# Variants of a minibinder against an SRPBCC family protein

The target is an SRPBCC family protein from Bacteroidota.

Target sequence: MTRKFLILSLFLLNAGPAGTQIPKPRATINRVQTDYQGKRVKARQLSVQSEIPMPVEEVWAKVQTPALLEFVAKGMIRFNPMDEGFPEKWEAGKTYSTRMRIWGVLPFGGIHYLKIEKIDESKYQIATHEWDNRAKIWKHEITLKDLGDGRTHYEDTIVIYGGGLTGLITRFARRFYIHRQKRWQIVAEEGID

Starting binder sequence: MSKLFIVIRKREVSFFRRGKKVAQMPTSDFLEFADEVYDQVSGLSEEARAAAVRRAIRALVEQNAGNVTEPEEFDEEAANSPDFILLSIDV

All structures and outcomes here are computed predictions, not laboratory measurements.

## The binder's loops and nearby contacts

Binder G43 has no steady contact with the target, while F84 makes a backbone hydrogen bond to target R134. Is the G43E/F84V variant predicted to bind more tightly than the starting design?

Prediction: Yes, far more tightly, and it becomes the parent sequence. E43 still has no steady partner, V84 keeps the backbone bond, and binder I85 gains contact with target L165. Valine may help seat the adjoining strand, but neither change can be credited alone.

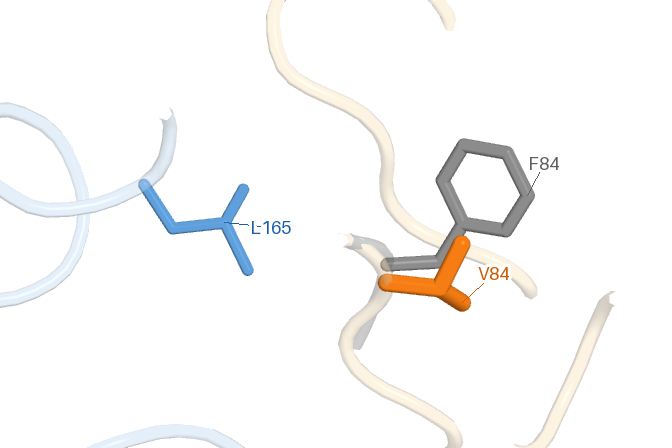
F84V near target L165, with the old side chain in gray, the new one in orange and the target in blue. These views use one predicted model apiece and draw its polar contacts as dashes; some don't hold up in repeat predictions, and the text doesn't count them.

Binder E46 forms a salt bridge with target R78, and binder I85 rests against target F108, L165 and L168. What is the expected effect of E46K/I85V?

Prediction: Reduced binding, so the parent sequence stays. K46 puts a positive charge beside R78, and V85 reaches only F108. Repulsion, lost hydrophobic packing or both could be responsible.

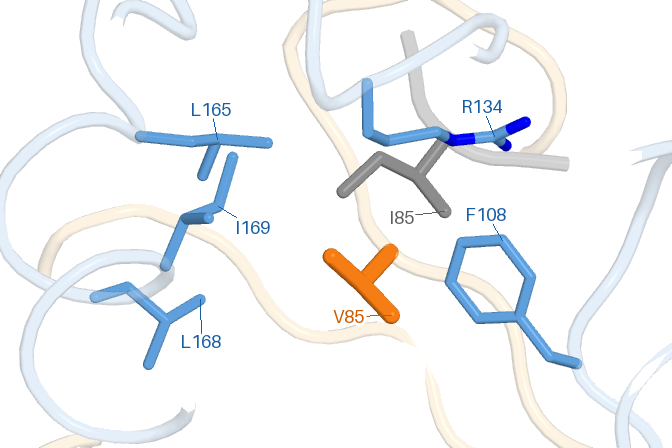
I85V with target F108, R134, L165, L168 and I169.

## Along binder helix 2

Binder I57 lies against target L106. True or false: I57F costs the binder some predicted binding.

Prediction: False; it gains binding, and I57F is carried forward. F57 keeps the L106 contact and binder L87 joins it there, although a few contacts elsewhere, including backbone hydrogen bonds, disappear. The larger ring may fit this hydrophobic patch better.

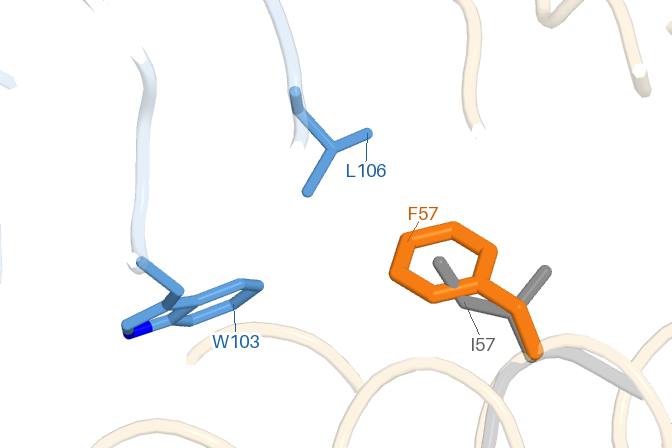
I57F with target W103 and L106, the old binder superimposed on the new pose.

Binder Q63 leans on target R3. Would leaving out Q63E mean missing a better predicted binder?

Prediction: No, it binds about the same and is not kept. Despite the opposite charges, E63 forms no lasting contact with R3.

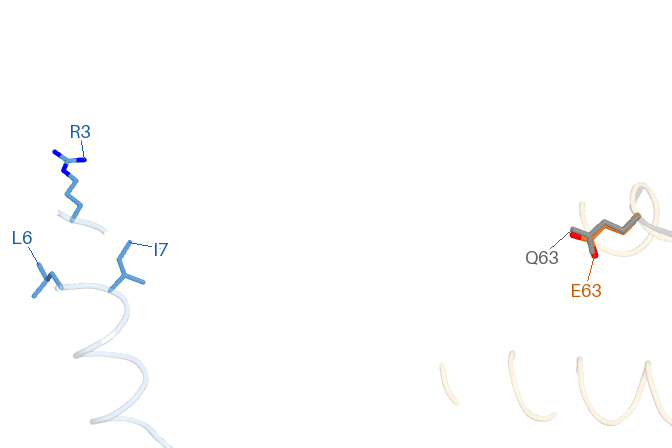
Q63E near target R3, L6 and I7.

Binder R49 lies along target G75 and W103. Does R49N favor or disfavor modelled binding?

Prediction: It disfavors binding, and R49 stays. N49 only grazes G75, and binder Y38 loses its hydrogen bond to target H179. Asparagine is probably too short to cover the tryptophan as arginine does.

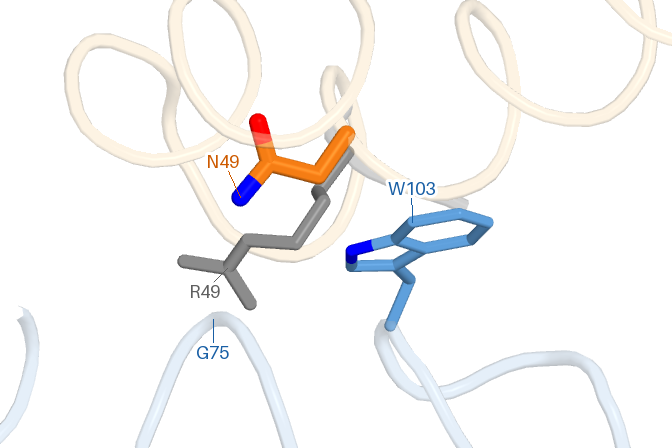
R49N with target G75 and W103.

## Binder helix 1 and the loop before strand 4

Binder Y38 touches target M76, R175 and H179, hydrogen bonding to the histidine. Where does Y38Q land relative to the parent sequence?

Prediction: Above it, and Y38Q is carried forward. Q38 keeps the M76 contact and the H179 bond, and adds a hydrogen bond to target W103. Binder V37, R54 and F57 gain contacts with target F11, V105 and W103, respectively. The slimmer amide may satisfy both polar partners while letting the helices settle closer.

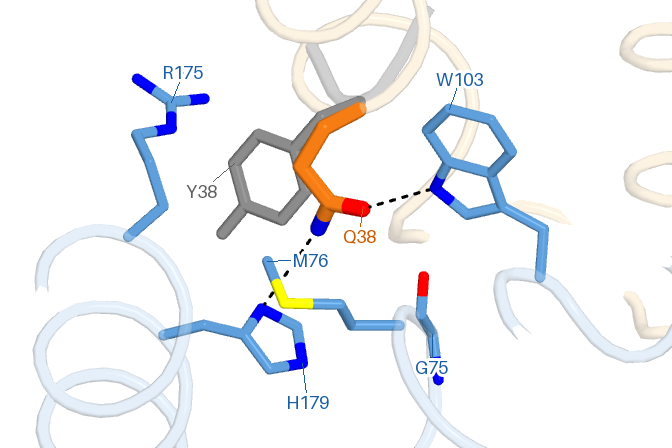
Y38Q among target G75, M76, W103, R175 and H179.

Binder D29 has no consistent partner on the target. Is the D29I variant expected to bind more tightly than the parent sequence?

Prediction: No, just as tightly, so D29 remains. I29 finds no partner either. The pose shifts and some helix 1 packing drops away, without evident cost.

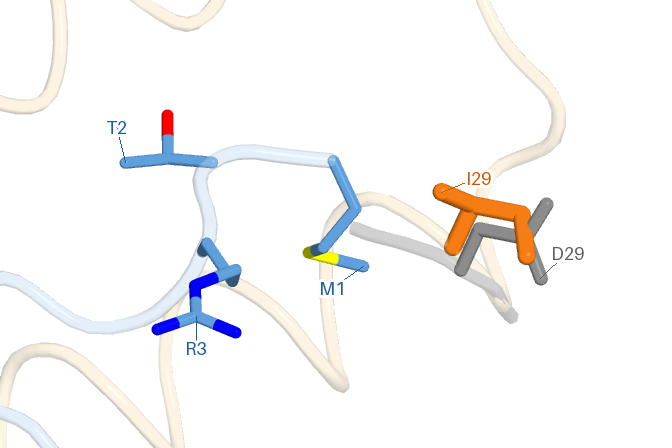
D29I with target M1, T2 and R3.

Binder D83 just brushes target L165. What does D83N do to computed binding?

Prediction: Binding is unaltered, and the change is set aside. N83 only skims target G164 and L165, which suggests that the charge at this loop position matters little.

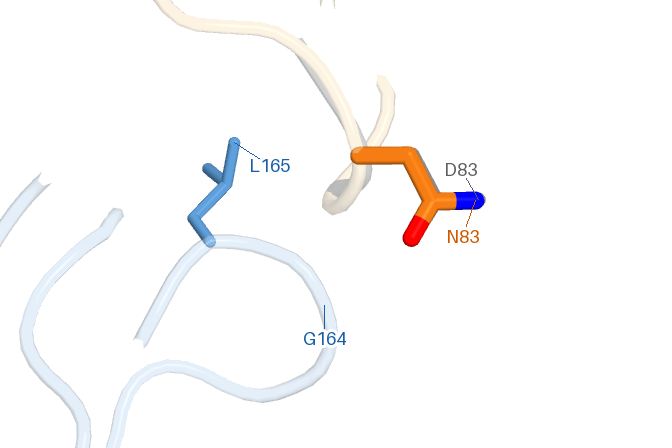
D83N beside target G164 and L165.

## Facing the target's N-terminal segment

Binder L60 contacts target I7, while binder Q63 now lightly touches target K4, F5 and I7. True or false: L60V/Q63Y weakens predicted binding.

Prediction: False; binding is retained, though the parent sequence stays. Neither new side chain holds a steady contact, so the L60 packing appears dispensable, at least in this pairing.

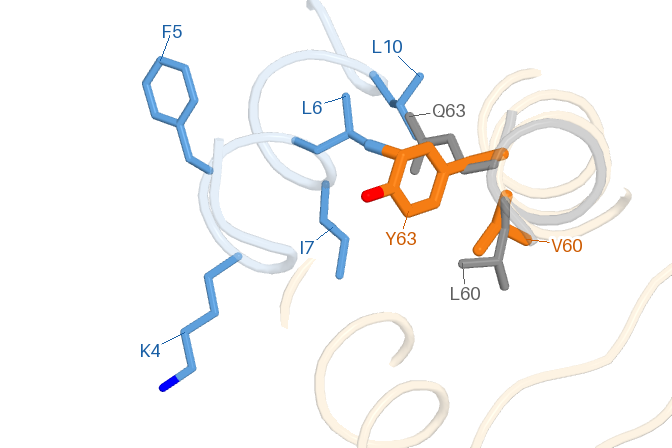
L60V/Q63Y with target K4, F5, L6, I7 and L10.

Binder A56 sits against target F11, and binder D83 grazes target L165. Would skipping A56D/D83W mean overlooking a better predicted binder?

Prediction: No, it binds about the same and is not adopted. D56 loses F11, as do binder V37 and Q40, while W83 settles on target G164. The changes may offset each other, or both may matter little.

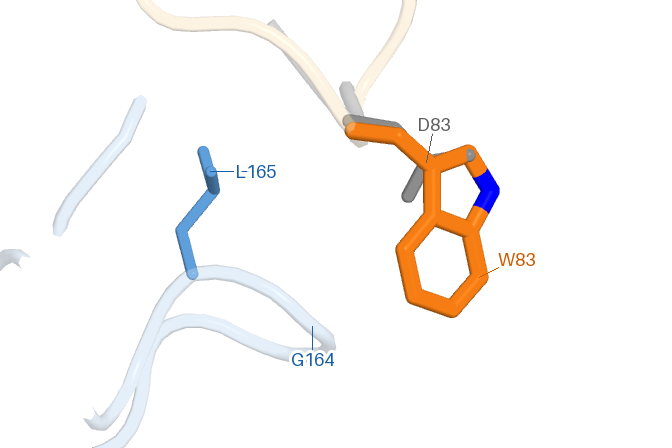
D83W beside target G164 and L165.

Does A56L, replacing that same alanine against target F11, help or hinder modelled binding?

Prediction: It does neither, and A56 stays. Although larger and more hydrophobic, L56 makes no stable contact. As with aspartate, losing this touch on F11 seems tolerable.

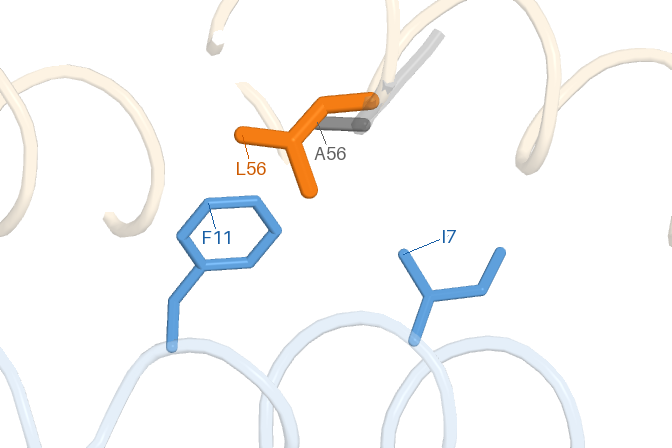
A56L near target I7 and F11.

## The contact face of binder helix 1

Binder L31 rests on target L168 and R171, while binder Q38 touches target M76 and hydrogen bonds to W103 and H179. How does L31E/Q38E compare with the parent sequence?

Prediction: It falls below and is not kept. Both glutamates preserve those contacts, and E31 adds a salt bridge to R171, so the contacts do not explain the decline. Partly burying a charge may be costly, but neither change is tested alone.

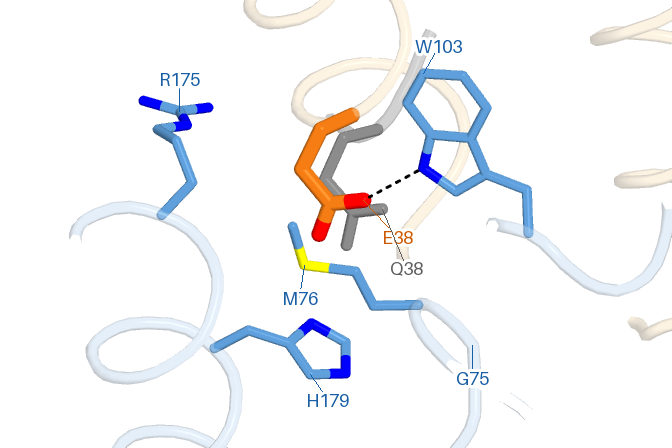
Q38E among target G75, M76, W103, R175 and H179.

Binder V41 nestles against target F11 and W103. Is V41Q predicted to bind more tightly than the parent sequence?

Prediction: No, less tightly, so V41 stays. Q41 holds neither ring. A polar amide is probably a poor substitute for a compact hydrophobic group at this aromatic patch.

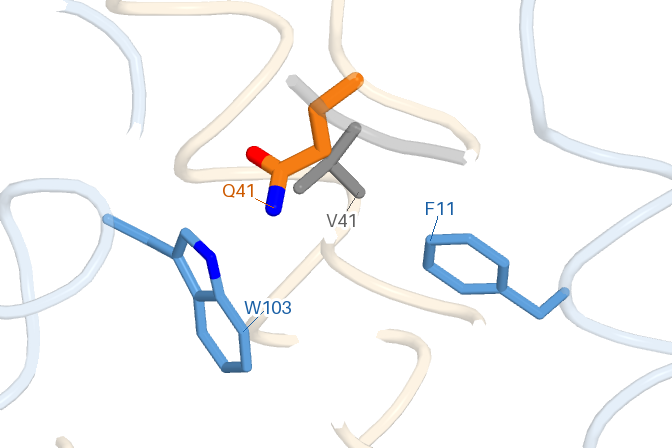
V41Q with target F11 and W103.

## Around target R134 and the N-terminal segment

Binder N80, in helix 3, makes only glancing contact with target R134. What is the expected consequence of N80E?

Prediction: Unaltered binding, with no change to the parent sequence. E80 remains at the fringe of R134 and forms no salt bridge, which may be why the charge adds nothing.

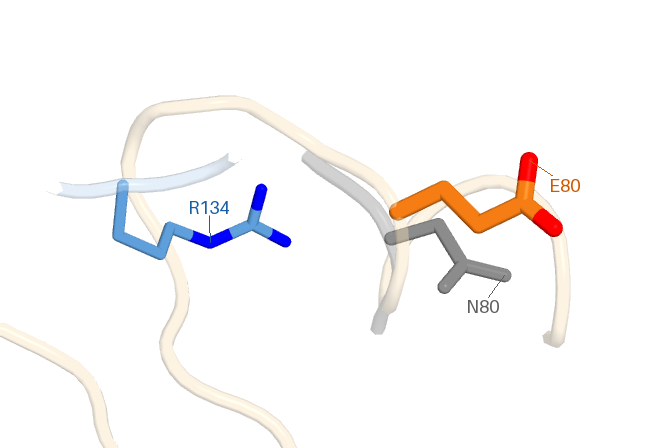
N80E beside target R134.

Binder A59 touches target L10. True or false: A59W gives up some computed binding.

Prediction: False; binding holds level, and A59 remains. W59 reaches target I7 and L8 instead, while binder L31, F33 and V37 each lose some packing. The ring may simply trade one set of contacts for another.

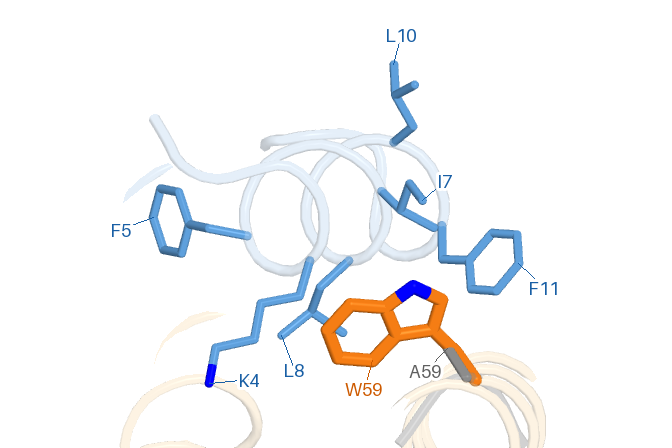
A59W with target I7, L8, L10 and their neighbors.

In the current parent sequence, binder I85 contacts target L165. Would dropping I85Y mean passing up stronger predicted binding?

Prediction: No, it binds about the same, and I85 stays. Y85 spreads across target F108, R134, L165, L168 and I169, but binder V37 and A59 lose target F11 and L10, respectively. Those losses may cancel the broader contact.

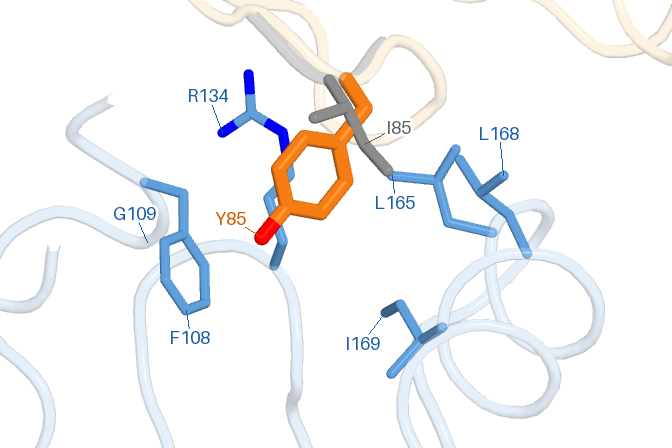
I85Y among target F108, G109, R134, L165, L168 and I169.

Binder E36 lies against target L8. Does E36W favor or disfavor predicted binding?

Prediction: Neither, so it is not carried forward. W36 covers target F5, L8 and S9, while neighboring binder residues exchange contacts at target I7 and F11 for F5 and L12. This segment seems to accept several arrangements equally well.

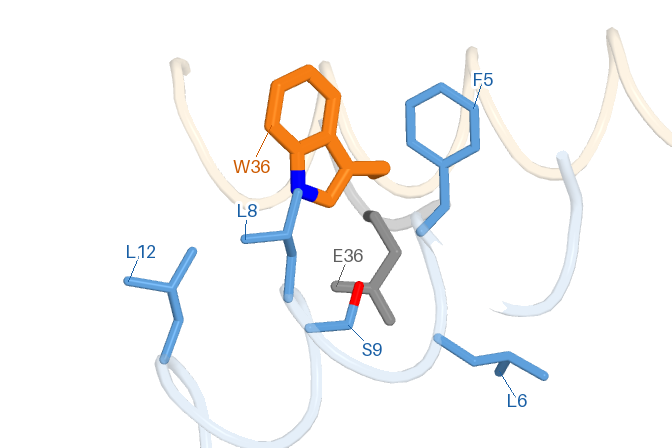
E36W with target F5, L6, L8, S9 and L12.

With F57 and Q38 in place, binder Q63 only skims target K4, F5 and I7. Where does Q63E land relative to this parent sequence?

Prediction: On par, and Q63 stays. This time E63 touches target R3, but without a salt bridge, again suggesting that the position contributes little.

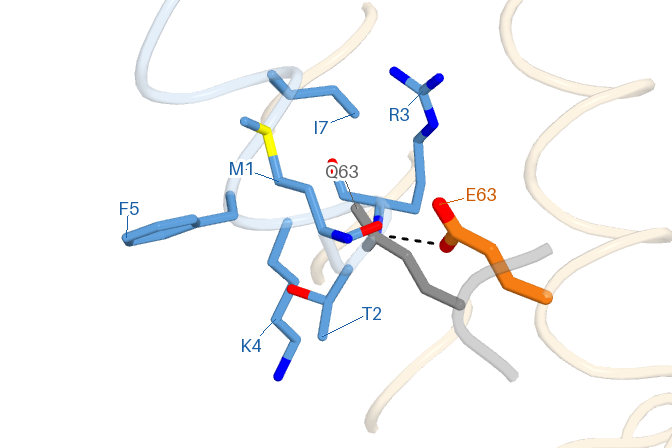
Q63E near target R3, K4, F5 and I7.

## The interface as a whole

The best design overall is G43E/F84V/I57F/Y38Q, which is predicted to bind far better than the start.

Final binder sequence: MSKLFIVIRKREVSFFRRGKKVAQMPTSDFLEFADEVQDQVSELSEEARAAAVRRAFRALVEQNAGNVTEPEEFDEEAANSPDVILLSIDV

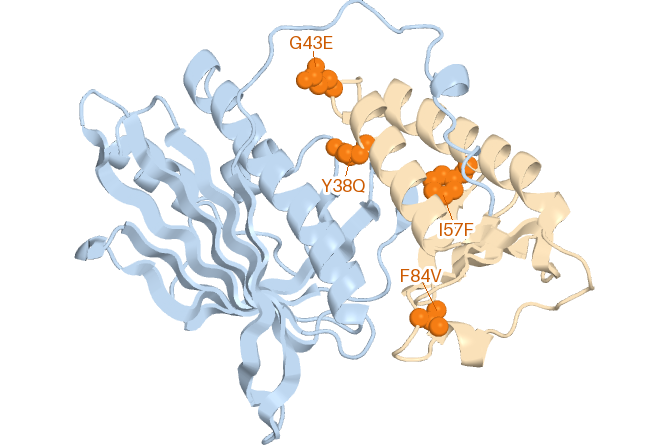
The final complex, with the target in pale blue, the binder in pale orange and side chains that differ from the start as orange spheres.

The predictions favor a binder that fits closely around target W103 and its neighbors. That means a neutral amide at binder position 38 to hydrogen bond with target W103 and H179, a compact hydrophobic side chain at 41, the long reach of arginine at 49, and an aromatic ring at 57 against target W103 and L106. Binder E43 and V84 are strongly favored as a pair, though their separate roles are unknown.

Around this center, binder D35, D39 and E46 pair with the target's arginines at 171, 175 and 78, while binder I85, L87 and I89 cover hydrophobic surface at target L165, F108, L106 and V105. Of these binder positions only 85 is varied alone, and it accepts tyrosine.

The predictions disfavor a polar glutamine at binder position 41, a short asparagine at 49, lysine at 46 combined with valine at 85, and glutamates at both 31 and 38. Extra bulk or charge facing the target's N-terminal segment brings no predicted gain, even when it creates new contacts.